# Side-chain preferences of a minibinder for a Xanthocytophaga outer membrane protein

A loop tyrosine of the target, an outer membrane beta-barrel protein from Xanthocytophaga, lay against two helices of a 76-residue minibinder. Nearby strands and loops completed the site. All structures and binding effects described here were predicted by computation, and none was measured.

Target sequence: MRKKNTLFLAVFTIWAVAGRICYSQTDKGHFMVGGSIGNLSFQNDYFGISFSPTVGYFVIDNLVTGLIPSFEYDSFKLPNGNKTKSTSLGVGPFVRYYFGEGKLKPLLNASFLYYKNTTKPGYSPVDPNDPVLEKDHIIKQSYKFIQAGGGVAYFLSKSIAVEGIVNYGHYMDYNILGSDKSNEVNISLGFQIFLGK

Starting binder sequence: MDFSLNKNYYDRRGYQVNYSAAKYYIDEYKKNKDLSESDLKSIRKILSEAKEFTDKFKKSGGDGEEFEKLYDKYFQ

Each trial altered the parent sequence, meaning the best binder so far, and was compared with it. Only improvements were carried forward.

## The helices and the target's loops

The first trial made Lys41→Glu in helix 2, where the lysine rested against target Val126. Predicted binding was essentially unchanged. Glutamate kept the contact, suggesting that charge mattered little here.

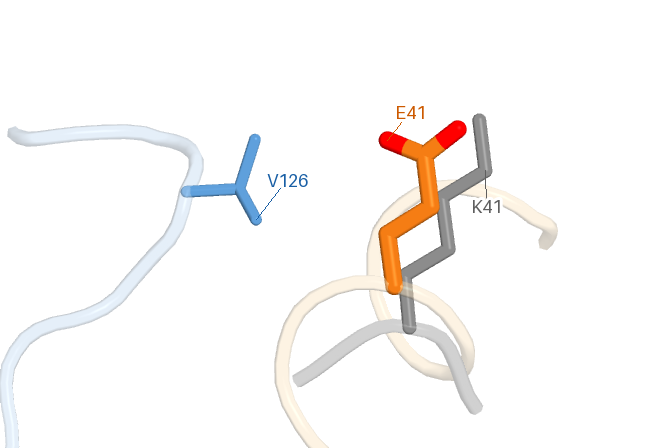
Lys41→Glu beside target Val126, with the old side chain gray, the new one orange and target residues blue. Dashes in these pictures mark polar contacts in a single prediction; only those that persist from model to model count as bonds in the text.

Glu28→Gln/Lys41→Phe replaced the same lysine and a helix 1 glutamate that grazed target Val132. The pair had little predicted effect. Both new residues kept their predecessors' partners, so the aromatic ring apparently added nothing against Val126.

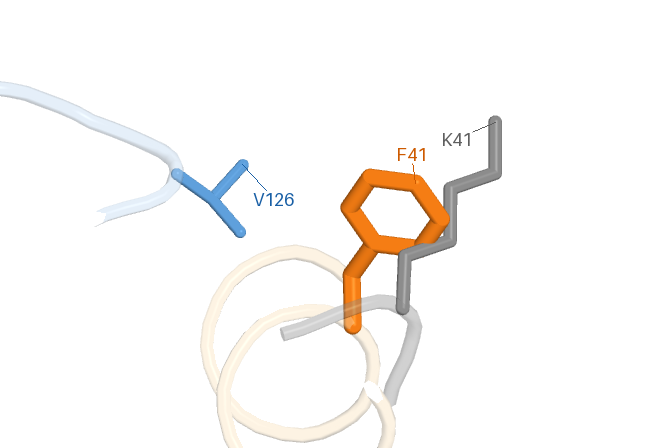
Lys41→Phe beside target Val126.

In Ala22→Phe/Ser42→Tyr, the helix 1 alanine had lightly touched target Tyr123, and the helix 2 serine had hydrogen-bonded to target Asp130. The substitutions were predicted to impair binding severely. The binder could not be placed reliably. Large rings may have crowded the target loop, although neither was tested alone.

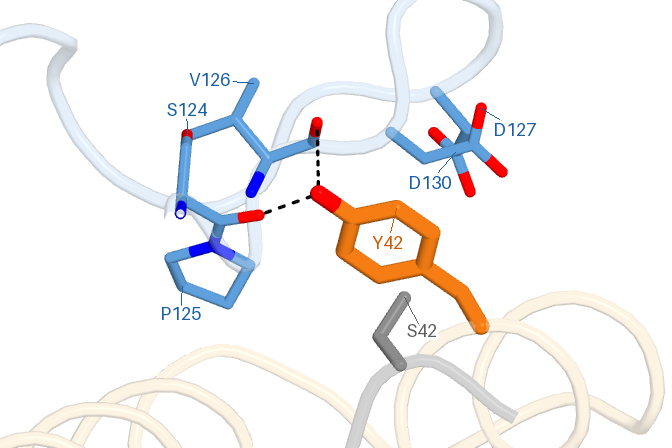
Ser42→Tyr with target Ser124, Pro125, Val126, Asp127 and Asp130.

Tyr15→Asn replaced a helix 1 tyrosine that lay against target Gly178 and hydrogen-bonded to its backbone. Predicted binding was greatly impaired, and no dependable arrangement of the complex emerged. The ring's bulk may have supported the helix or the interface, but the contacts did not establish a cause.

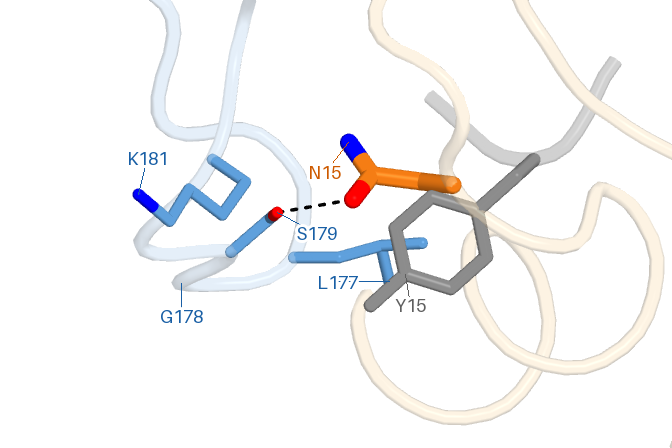
Tyr15→Asn with target Leu177, Gly178, Ser179 and Lys181.

Lys41→Gln returned to the position facing target Val126 and left predicted binding about the same. Glutamine also met the valine, consistent with a peripheral contact that many side chains could supply.

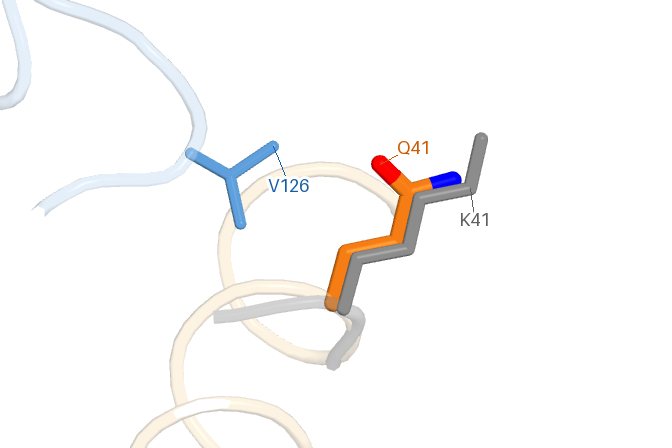
Lys41→Gln beside target Val126.

Tyr19→Arg/Tyr25→His replaced two helix 1 rings, the first touching target Leu177 and Gly178, the second target Pro121, Tyr123, Val132, Leu133 and His137. The computed outcome was neutral. Arg19 only brushed target Ser179, while His25 kept Pro121 and Leu133, reached target Ile139 and hydrogen-bonded to the backbone of target Asp136. These gains may have offset the losses.

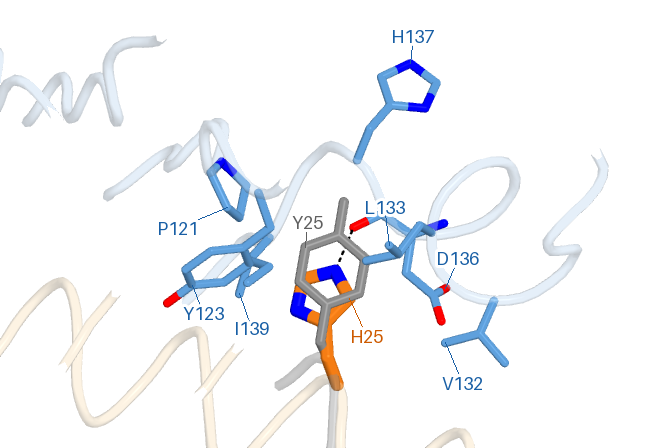
Tyr25→His among target Pro121, Tyr123, Val132, Leu133, Asp136, His137 and Ile139.

In helix 2, Ile46→Leu/Glu49→Gln altered two neighbours of target Tyr123. The isoleucine had also touched target Leu133, and the glutamate had hydrogen-bonded to target Asn80. Modelled binding held steady. Both replacements retained only Tyr123, suggesting that the other contacts were dispensable.

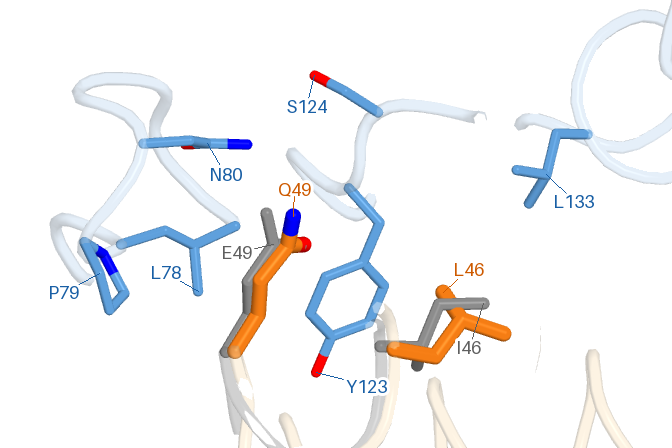
Ile46→Leu/Glu49→Gln near target Asn80, Tyr123 and Leu133.

## The barrel strands and adjoining loops

Arg12→Ser/Arg13→Ile removed two charges from helix 1. Arg12 had rested on target Glu184, while Arg13 had formed salt bridges with target Glu72 and Asp74, touched Phe76 and hydrogen-bonded to Ser86 and Ser88. The pair was predicted to impair binding. Ser12 hydrogen-bonded to target Ser182, but Ile13 made only glancing contacts. Leaving the acidic patch without a positive partner was a plausible cause, though the substitutions were not separated.

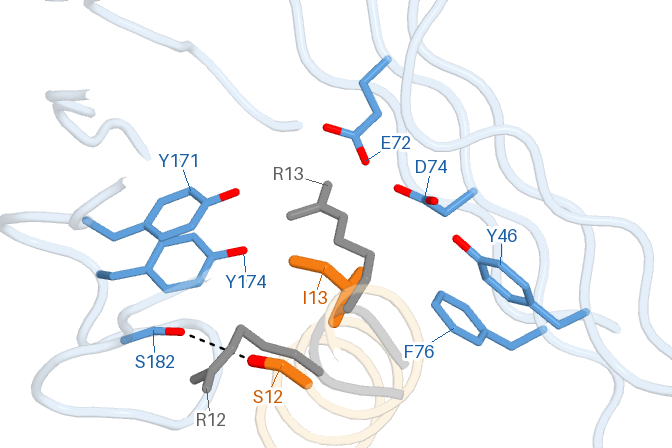
Arg12→Ser/Arg13→Ile near target Glu72, Asp74, Phe76, Tyr174 and Ser182.

Asp63→Glu lengthened a binder loop residue that scarcely reached target Ser179. No appreciable change in binding was predicted. Glu63 approached the like charge of target Asp180, while binder Tyr15 exchanged target Gly178 for Leu177 and Asp180. Its bond to Gly178 therefore seemed unnecessary.

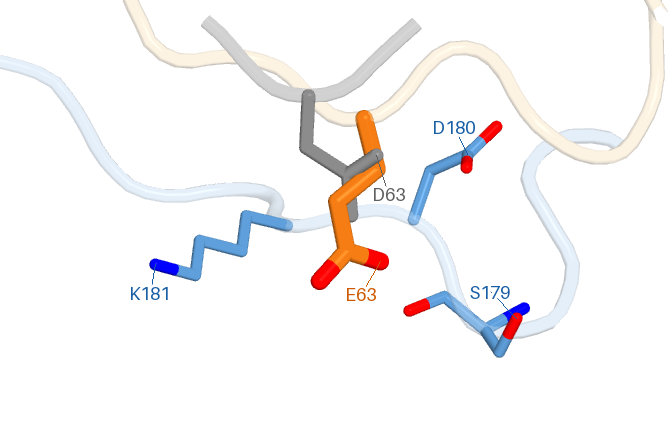
Asp63→Glu near target Ser179, Asp180 and Lys181.

Ile46→Glu put a charge where isoleucine had met target Tyr123 and Leu133. Predicted binding stayed level. Like leucine, glutamate kept only Tyr123, perhaps because its methylene groups offered the ring enough surface.

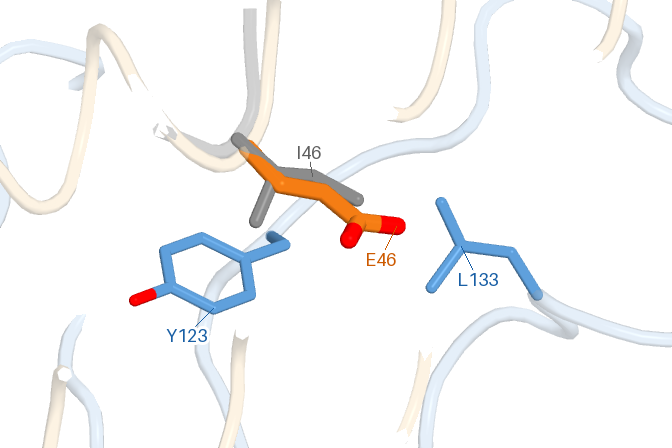
Ile46→Glu with target Tyr123 and Leu133.

Tyr9→Gln removed a helix 1 ring that touched target Asn39 and Glu184 and hydrogen-bonded to target Glu72. The prediction was comparable to that for the parent sequence. Gln9 retained only Glu184, but binder Asn6 traded its hydrogen bond to Asn39 for bonds to the backbone of target Gly38 and Ile187, possibly compensating.

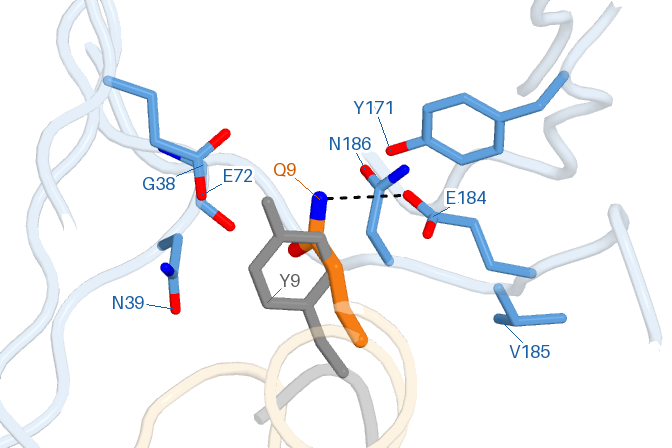
Tyr9→Gln near target Asn39, Glu72 and Glu184.

Asn18→His changed a helix 1 residue whose only contact was a hydrogen bond from its backbone to target Tyr123. The substitution was predicted to improve binding and entered the parent sequence. Histidine preserved that bond, added one to target Thr84 and nestled among target Phe76, Leu78 and Tyr123. A ring bearing polar nitrogens probably suited this largely hydrophobic patch and its threonine hydroxyl.

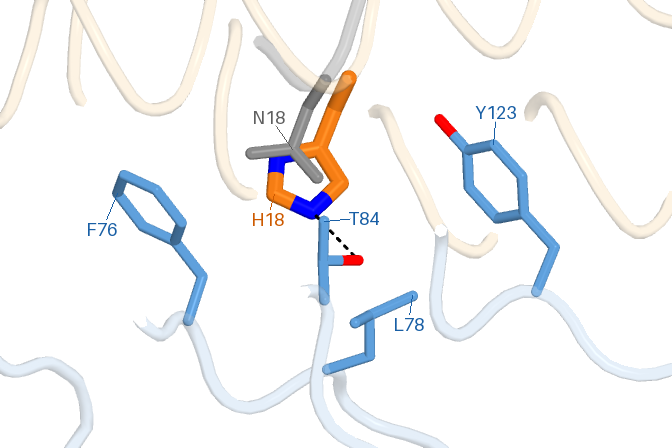
Asn18→His among target Phe76, Leu78, Thr84 and Tyr123.

## The binder's amino-terminal loop and the start of helix 1

Arg12→His replaced an arginine that, in the new parent sequence, formed a salt bridge with target Glu184. Computed binding hardly moved. Histidine lay against target Ser182 instead, implying that the bridge contributed little.

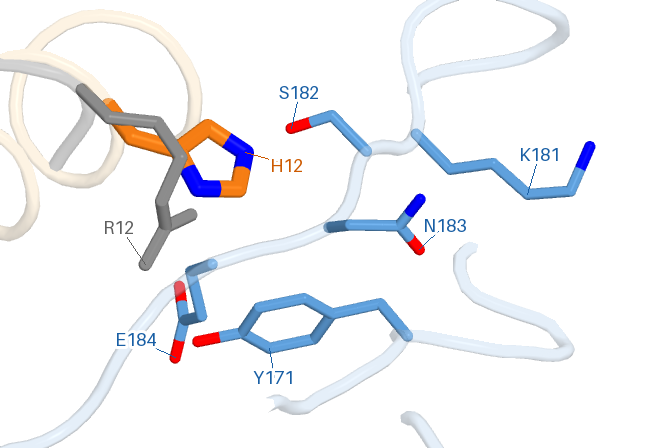
Arg12→His near target Tyr171, Ser182 and Glu184.

Ser4→Met/Leu5→Ala altered the binder's amino-terminal loop. Serine had hydrogen-bonded to target Ser41, while leucine had touched target Asn39, Leu40 and Ile187 and paired backbone to backbone with Leu40. Predicted binding was impaired. Neither replacement held a stable contact, and binder Phe3 lost its backbone bond to target Phe42. The segment appeared to loosen from the strand, through either substitution or both.

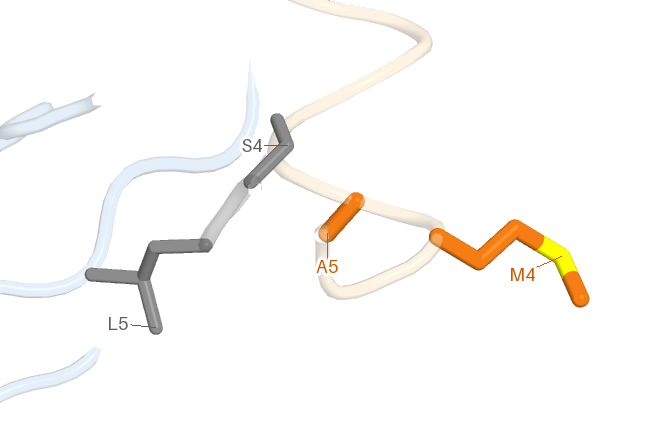
Ser4→Met/Leu5→Ala, with the old binder laid onto the new pose and no target residue near enough to draw.

Asp2→Ser shortened a residue that touched target Gln43 and hydrogen-bonded to the backbone of target Asn44. The predicted effect was negligible. Serine kept only the Gln43 contact, so the lost bond was probably minor.

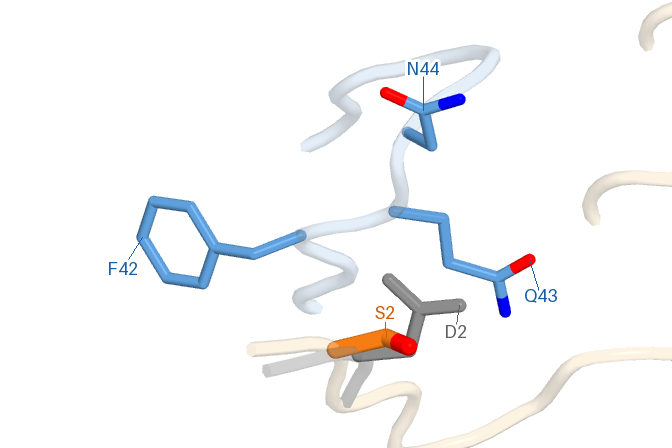
Asp2→Ser beside target Phe42, Gln43 and Asn44.

Tyr10→Glu/Arg13→Lys changed two helix 1 residues. The tyrosine had lain against target Asn39, Ser41, Tyr46 and Gly48, with hydrogen bonds to the nearby backbone. The arginine had bridged target Glu72 and Asp74, touched Phe76 and hydrogen-bonded to Ser86. Together the substitutions were predicted to improve binding, and both were kept. Glu10 hydrogen-bonded to target Ser41 and Gln43 and still touched Tyr46, while Lys13 kept the Glu72 salt bridge and rested against Asp74 and Phe76. The carboxylate may have suited the strand's hydrogen-bond donors while lysine preserved the positive charge, but neither could be credited alone.

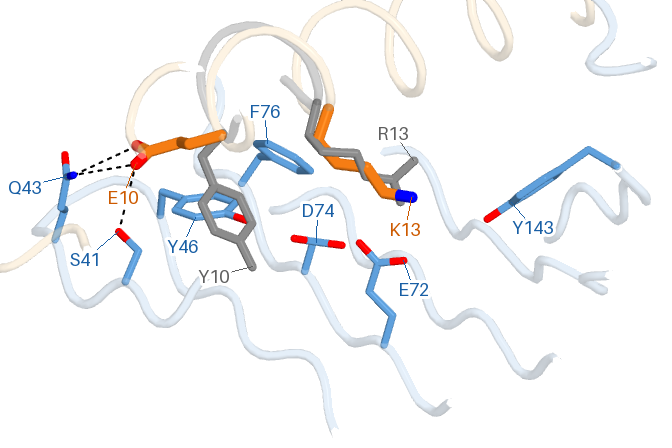
Tyr10→Glu/Arg13→Lys with target Ser41, Gln43, Tyr46, Glu72, Asp74 and Phe76.

## The whole interface

The best design carried Tyr10→Glu/Arg13→Lys/Asn18→His, which together were predicted to improve binding greatly over the start.

Final binder sequence: MDFSLNKNYEDRKGYQVHYSAAKYYIDEYKKNKDLSESDLKSIRKILSEAKEFTDKFKKSGGDGEEFEKLYDKYFQ

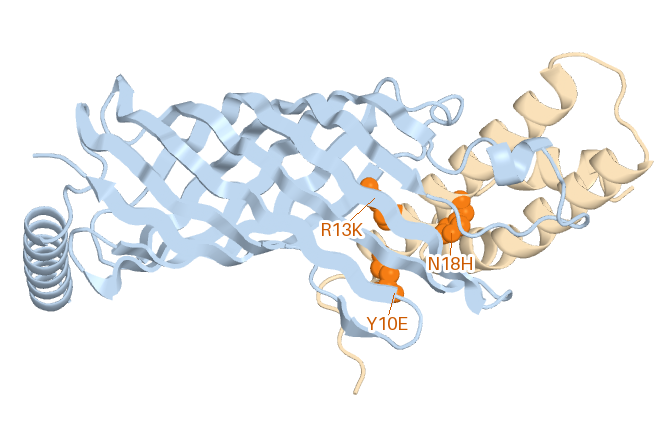
The final complex, with the target pale blue, the binder pale orange and side chains differing from the start as orange spheres.

The predictions favored an interface carried largely by helix 1. They preferred a polar ring at binder position 18, against target Phe76, Leu78, Thr84 and Tyr123, and a hydrogen-bond acceptor at 10, facing target Ser41 and Gln43, combined with a positive residue at 13 beside target Glu72. They also favored retaining the binder's aromatic Tyr15, along with its small polar Ser4 and hydrophobic Leu5 beside the target strand.

Binder positions 41 and 46 tolerated varied chemistry. The changes that the predictions argued against were large rings at both 22 and 42, asparagine at 15, loss of both positive charges at 12 and 13, and methionine with alanine at 4 and 5.